User: An arginine on one of the target's helices meets the backbone of a nanobody's CDR3 loop. The target is a type II secretion system GspE N-terminal domain-containing protein from a Candidatus Melainabacteria bacterium.

Target: MTEIDDNDTSDSVRLAELLTEAGYISQKDIDEAMQIGKETGMRVGRVLIVSGWLSENQLVAAVKAQTLVNNGKISRGAAVRALKIADEKELSFDSALQKMTATRLQALVKVDTRS

Starting nanobody: QVQLVESGGGSVQAGGSLRLSCAASGRTFNILVMAWFRQAPGKERENVAVINWSDGPAYYAESVKGRFTISRDNAKNTVYLQMNSLKPEDTAVYYCAALTRINDDTIDRSDFNYWGQGTQVTVSS

Backbone model:
Amino acid sequence: MTEIDDNDTSDSVRLAELLTEAGYISQKDIDEAMQIGKETGMRVGRVLIVSGWLSENQLVAAVKAQTLVNNGKISRGAAVRALKIADEKELSFDSALQKMTATRLQALVKVDTRS
Amino acid sequence: QVQLVESGGGSVQAGGSLRLSCAASGRTFNILVMAWFRQAPGKERENVAVINWSDGPAYYAESVKGRFTISRDNAKNTVYLQMNSLKPEDTAVYYCAALTRINDDTIDRSDFNYWGQGTQVTVSS
Repeated sequence: MTEIDDNDTSDSVRLAELLTEAGYISQKDIDEAMQIGKETGMRVGRVLIVSGWLSENQLVAAVKAQTLVNNGKISRGAAVRALKIADEKELSFDSALQKMTATRLQALVKVDTRS
Repeated sequence: QVQLVESGGGSVQAGGSLRLSCAASGRTFNILVMAWFRQAPGKERENVAVINWSDGPAYYAESVKGRFTISRDNAKNTVYLQMNSLKPEDTAVYYCAALTRINDDTIDRSDFNYWGQGTQVTVSS
């Protein structure tokens, strides 16, 4: 029994990878959700929601992060860090990313000295 | 991929104003952050203002805060630097820069991967 991935290249990240790296859900629960999806025809993300393993906000955040990584807009590590902030602070992914970048941009202008 | 062209530089007396423009072309949808840097003779290039491309607030170096304003017109793919109450120490070549990717680390000058050729601003006393 071999599942063929549609497009699993070095230029992309799978949703499951972001979810596990951000600590939203375990790999074992992801594997179980994938099996349920096969049996029911449901998308894995929907299975995770109805099972109670993810909130809607967590799923939306992870999908947004995946899109930005796959479009080359953020690194995988930056996406994972923003996902952790979003979960910890109960923010949308966009708000978490803005909070993370705001701190970095403030630091950028503060490093410049008058000398 | 992304090309940046500055304009609006020139000579002005202290207390005067200038408005710099930075027109972006090419794959401008990739731009996440726009910034103005300046380099005075014999000094390192420094960030003076930075703004997120889509939304978010602008940030300013302390030396220009209250005097300079960065703004954007996304319909024209252009970022502006309004410089008021200019001082002789503002004399520098001003560069527009764009950042198209957010990485794991802090954001510093090396993360800006597209630069204009610069426009000279000279403030005489």

How do they fit together?

Advisor: Every structure and effect on binding here is computed, not measured. Numbering runs sequentially along each chain, without an antibody scheme. That arginine, target R104, hydrogen-bonds to the backbone of binder residues 103 to 105. CDR3 also lies along the target's G72 to S75 loop, while CDR2 rests on the helix carrying target L105.

User: The first trial changes I to M at position 102, D to K at 104 and R to V at 109. Binder I102 pairs backbones with target K73 and S75 and packs against I74 and T101. Binder D104 hydrogen-bonds to target S75, A78 and R104, and R109 grazes target L108. How would this fare?

Advisor: Likely far worse than the start, with no reliable placement on the target. Lysine may sit poorly near the positive target R104, though the changes cannot be separated.

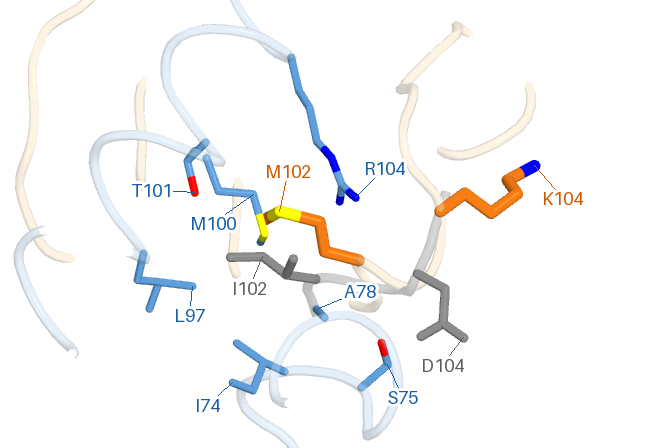
I to M at 102 and D to K at 104 near target I74, S75 and R104, with old side chains gray, new ones orange and target residues blue. Dashes in these pictures mark polar contacts in a single prediction; the text goes by what most predictions agree on, which may be fewer bonds.

User: Can I order V to L at 33, R to T at 101 and I to K at 102 without losing binding? Binder V33 touches target L105, R101 bonds to target G72's backbone and rests on S75, and I102 lies against target I74.

Advisor: No, predicted binding drops sharply, and no dependable pose emerges. Lysine plausibly puts a charge where the target offers a greasy surface.

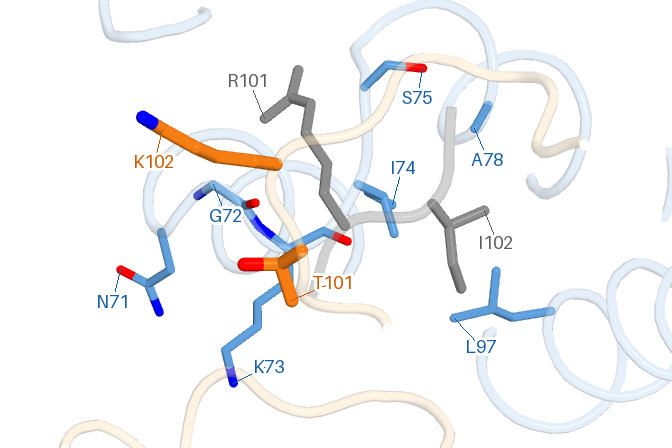
I to K at 102 and R to T at 101, overlaid near target G72, I74 and S75.

User: Take N to D at 52, I to L at 102 and T to E at 106. Binder N52 brushes target T101 and L105, I102 packs against target I74 and T101, and T106 skims target R104. Would binding suffer?

Advisor: No, it is predicted to improve, and all three changes enter the running best. Binder L102 keeps the backbone pairing and target I74 but loses T101, while D52 and E106 remain marginal. The contacts do not explain the gain, though added negative charge might suit target R104.

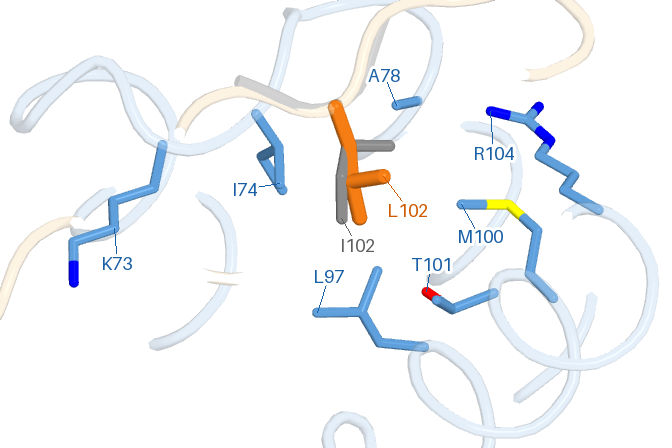
I to L at 102 among target I74, L97 and T101.

User: What would you anticipate from G to S at 56, R to L at 101 and F to K at 112? Binder G56 grazes target Q98, R101 holds target G72 and S75, and F112 covers target L108.

Advisor: A large predicted decline, with the binder docked differently. Its L101 packs against target I74 and pairs backbones with S75, K112 only brushes target R104, and S56 has no stable partner. Uncovering the hydrophobic target L108 may encourage the shift.

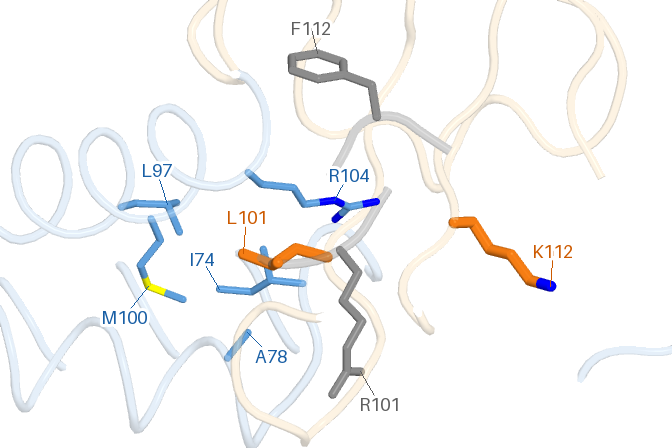
R to L at 101 and F to K at 112, overlaid near target I74 and R104.

User: Does V to I at 50, Y to L at 59 and N to Q at 103 retain, exceed or fall short of the running best? Binder V50 touches target L105, Y59 spans target A102, L105, Q106 and V109, and N103's backbone bonds to target R104.

Advisor: It falls far short in the prediction, without a credible pose. Leucine probably cannot cover the helix as tyrosine's flat ring does.

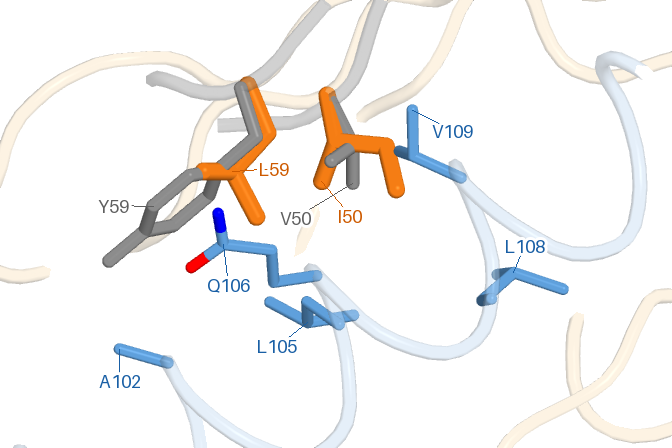
Y to L at 59 and V to I at 50 beside target L105, Q106 and V109.

User: How would L to N at 32, G to E at 56 and R to F at 109 fare? Binder L32 leans on target K73, while G56 and R109 skim target Q98 and L108 respectively.

Advisor: Likely far worse than the running best. Binder N32 gains hydrogen bonds to target K73, E56 finds no lasting contact, and F109 stays marginal. Binder R101 and D104 gain packing but lose hydrogen bonds to target G72, S75 and A78, suggesting that the new bonds come at CDR3's expense.

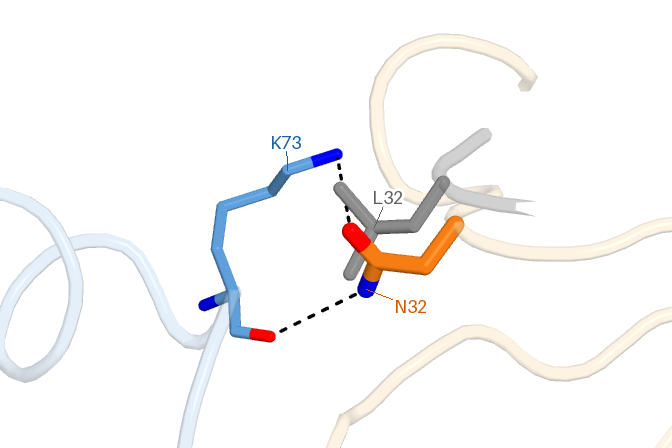
L to N at 32 beside target K73.

User: Is it safe to order L to R at 32, Y to W at 59 and L to P at 102? Binder L32 touches target K73, Y59 covers the helix around target L105, and L102 pairs with the target loop.

Advisor: No, binding likely drops steeply, and the placement is uncertain. Proline lacks the backbone NH used in such pairing, and arginine may repel target K73.

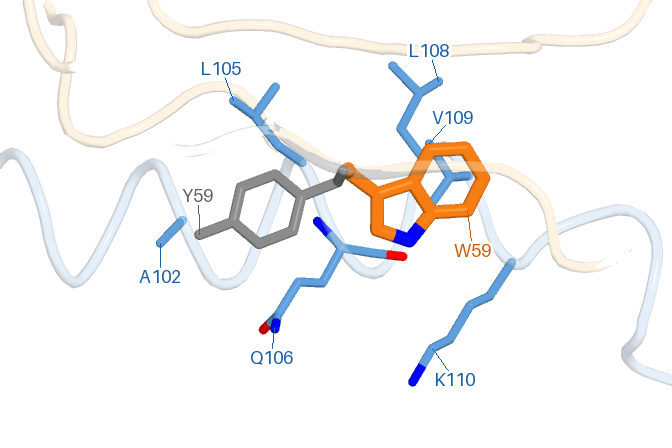
Y to W at 59, overlaid near target A102, L105 and V109.

User: Would binding suffer with D to N at 52, Y to T at 59 and D to G at 104? Binder D52 grazes target T101 and L105, Y59 lies along that helix, and D104 bonds to target S75, A78 and R104.

Advisor: Yes, heavily in the prediction, which finds no convincing pose. Threonine offers less surface and glycine has no carboxylate, so two separate footholds probably weaken together.

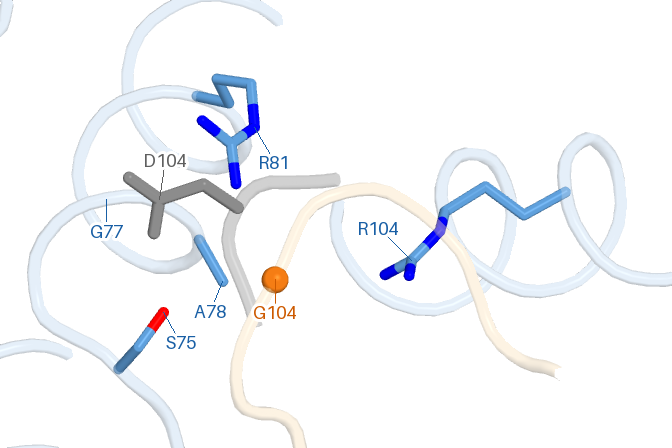
D to G at 104 near target S75, G77, A78 and R104.

User: What do you expect from F to K at 29, V to I at 50 and P to L at 57? Binder F29's backbone bonds to target K73, V50 touches target L105, and P57 brushes target Q98.

Advisor: A predicted decline. Binder K29 keeps the backbone bond, L57 remains peripheral, and I50 now reaches target L108 and V109 too. However, binder L32 loses target K73 and D104 loses its bond to target A78. Extra bulk against the helix may unseat the loop contacts.

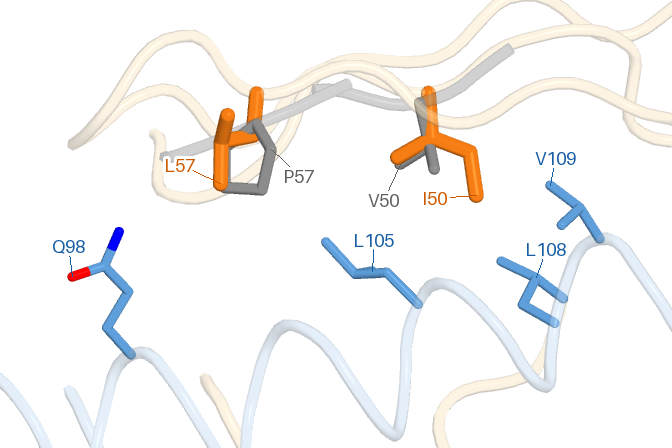
V to I at 50 and P to L at 57 with target Q98, L105, L108 and V109.

User: Consider D to S at 104, I to L at 107 and R to S at 109. Binder D104 bonds to target S75, I107 packs against target R104 and L105, and R109 skims target L108. Does this match the running best?

Advisor: It is predicted to fall far short, with no trustworthy pose. Serine can hydrogen-bond, but perhaps lacks the reach and charge that suit aspartate here.

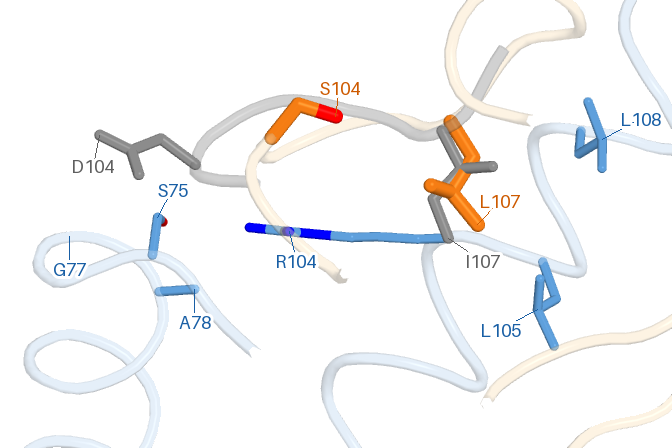
D to S at 104 and I to L at 107, overlaid near target S75, R104 and L105.

User: How would L to W at 32, Y to W at 59 and L to T at 102 compare? The current residues rest on target K73, the L105 helix and I74, respectively.

Advisor: Likely far worse, and the binder has no clear placement. Tryptophans may crowd their sites, while threonine offers target I74 less hydrophobic surface.

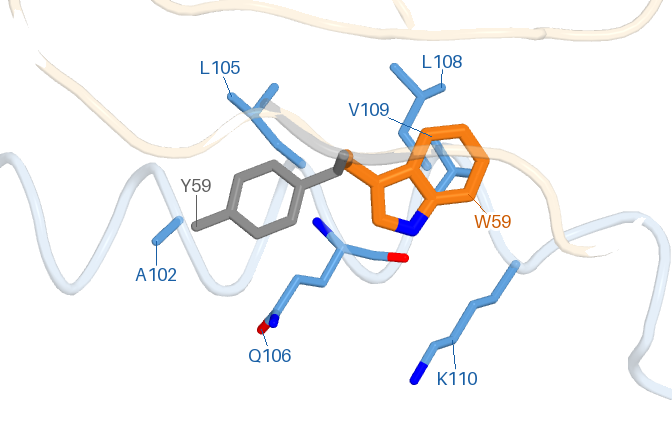
Y to W at 59, overlaid beside target L105, Q106 and V109.

User: Could I safely order L to D at 102, D to Y at 104 and I to V at 107? Binder L102 touches target I74, D104 bonds to target S75, and I107 lies against target R104 and L105.

Advisor: No, binding is expected to fall sharply, with the pose unresolved. The change likely puts charge against a greasy patch and a bulky ring in a small polar site.

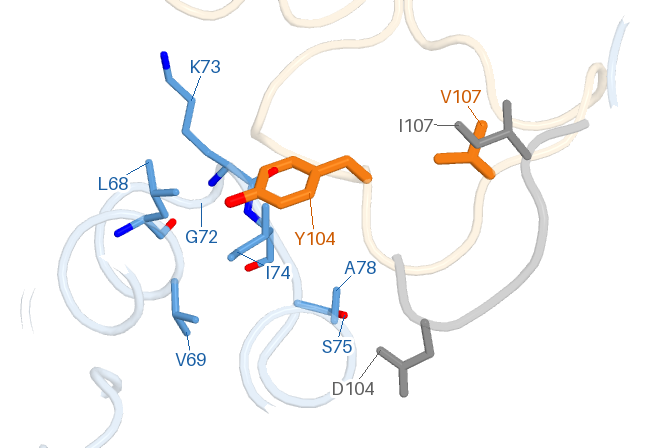
D to Y at 104 and I to V at 107, overlaid with target K73, I74 and S75.

User: Would R to N at 101, R to G at 109 and F to M at 112 hurt binding? Binder R101 holds target G72 and S75, R109 grazes target L108, and F112 packs against it.

Advisor: Yes, the predicted loss is large, and no firm pose appears. Asparagine may be too short to replace arginine, and flexible methionine may cover target L108 less well than a ring.

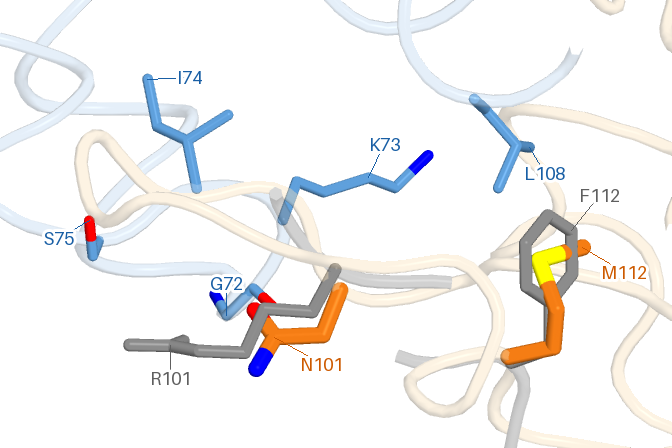
R to N at 101 and F to M at 112, overlaid near target G72, S75 and L108.

User: What would you anticipate from D to K at 55, R to W at 101 and D to N at 105? Binder D55 brushes target Q98, R101 bonds to target G72, and D105's backbone bonds to target R104.

Advisor: A decline, by the prediction. Binder W101 spreads across target G72 to S75, K55 packs against target Q98, and N105 keeps its bond. But binder D104 trades hydrogen bonds to target S75 and A78 for packing, and I107 loses target L105. Broader packing apparently fails to compensate.

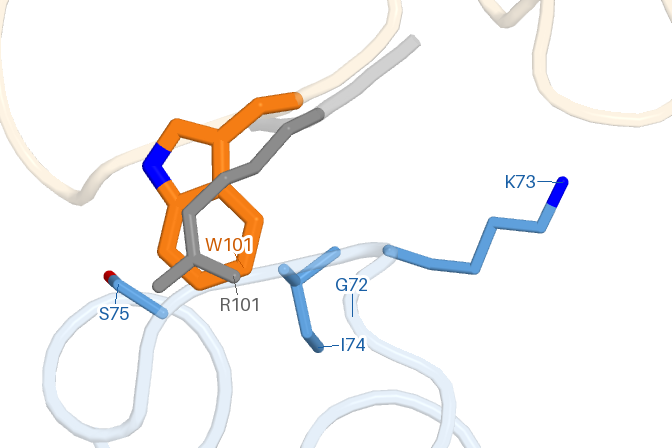
R to W at 101 beside target G72, K73, I74 and S75.

User: Where does D to S at 52, L to I at 102 and D to G at 104 stand against the running best? Binder D52 skims target T101 and L105, L102 touches target I74, and D104 bonds to target S75.

Advisor: Far short of it in the prediction, with no reliable pose. Isoleucine fits at 102 in the starting model, so losing the aspartates is the likelier cause.

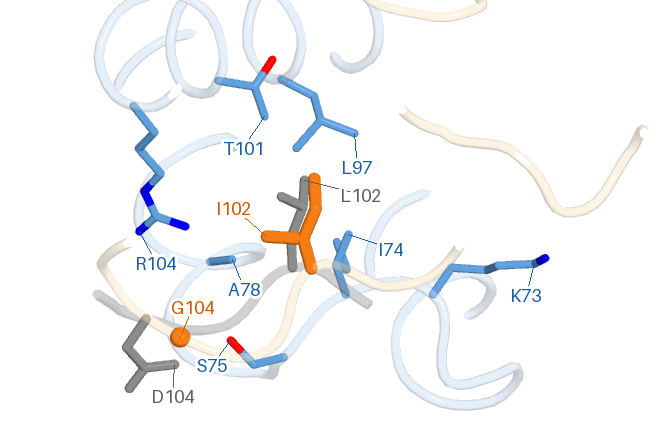
L to I at 102 and D to G at 104 near target I74, S75 and R104.

User: How would V to I at 33, D to N at 55 and N to G at 103 fare? Binder V33 touches target L105, D55 grazes target Q98, and N103's backbone bonds to target R104.

Advisor: Likely better, so all three join the running best. Binder I33 and G103 keep those contacts, while N55 has no steady partner. Binder I107 moves from target L105 to L108, R101 loses its bond to target G72, and D104 stops packing against target G77. Glycine may help the loop settle, but the contacts give no clear cause.

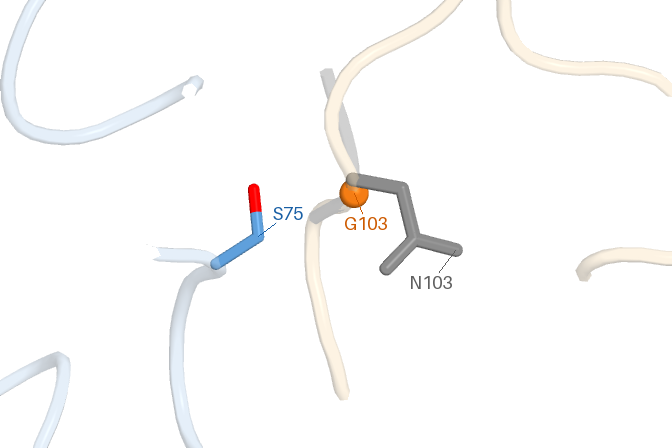
N to G at 103 near target S75.

User: Can I order L to Y at 32, Y to R at 59 and L to E at 102 without worry? The current residues lie against target K73, the L105 helix and I74, respectively.

Advisor: No, binding likely drops a long way, and the placement is doubtful. Charges at 59 and 102 probably suit these largely hydrophobic surfaces poorly.

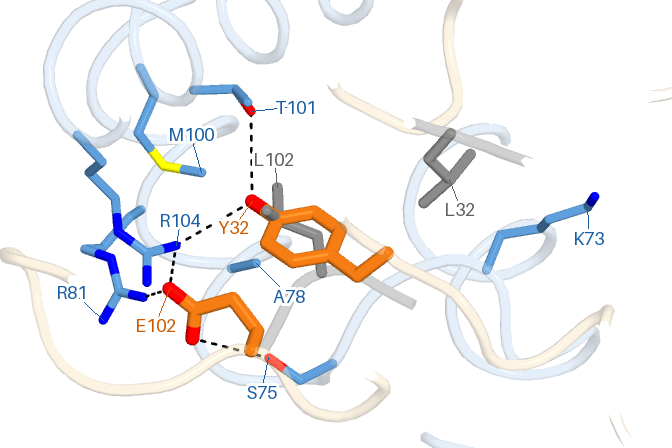
L to E at 102 and L to Y at 32 near target K73, S75 and R104.

User: Which design is best overall?

Advisor: The one carrying I33, D52, N55, L102, G103 and E106. It has a confidently modelled interface and is predicted to bind far better than the start.

Final nanobody: QVQLVESGGGSVQAGGSLRLSCAASGRTFNILIMAWFRQAPGKERENVAVIDWSNGPAYYAESVKGRFTISRDNAKNTVYLQMNSLKPEDTAVYYCAALTRLGDDEIDRSDFNYWGQGTQVTVSS

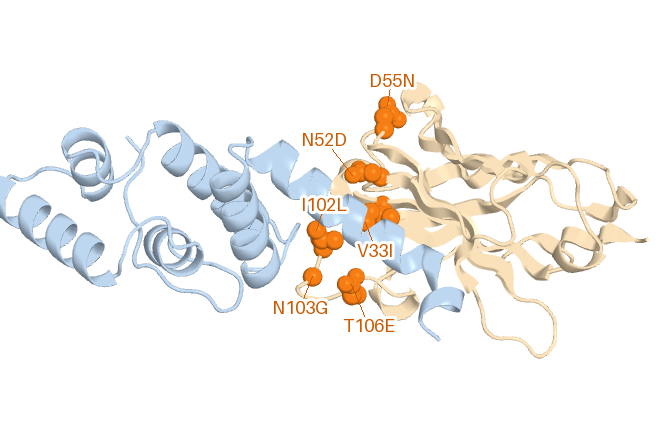
The final complex, with the target pale blue, the binder pale orange and side chains that differ from the start as orange spheres.

User: What does this target want from a binder?

Advisor: The predictions favor a CDR3 whose backbone pairs with target K73 and S75 and hydrogen-bonds to target R104. On the binder, they favor arginine at 101, leucine or isoleucine at 102 against target I74, and aspartate at 104 for target S75. Position 103 bonds through its backbone, so glycine can serve.

Along the helix around target L105 and L108, they favor binder Y59 and F112, with branched hydrophobic side chains at I33, V50 and I107. Binder L32 suits the hydrocarbon stem of target K73.

They disfavor charge or proline at binder position 102, replacing Y59 or D104, and adding contacts at the cost of D104's hydrogen bonds. Since every trial combines changes, these single-position preferences remain inferences.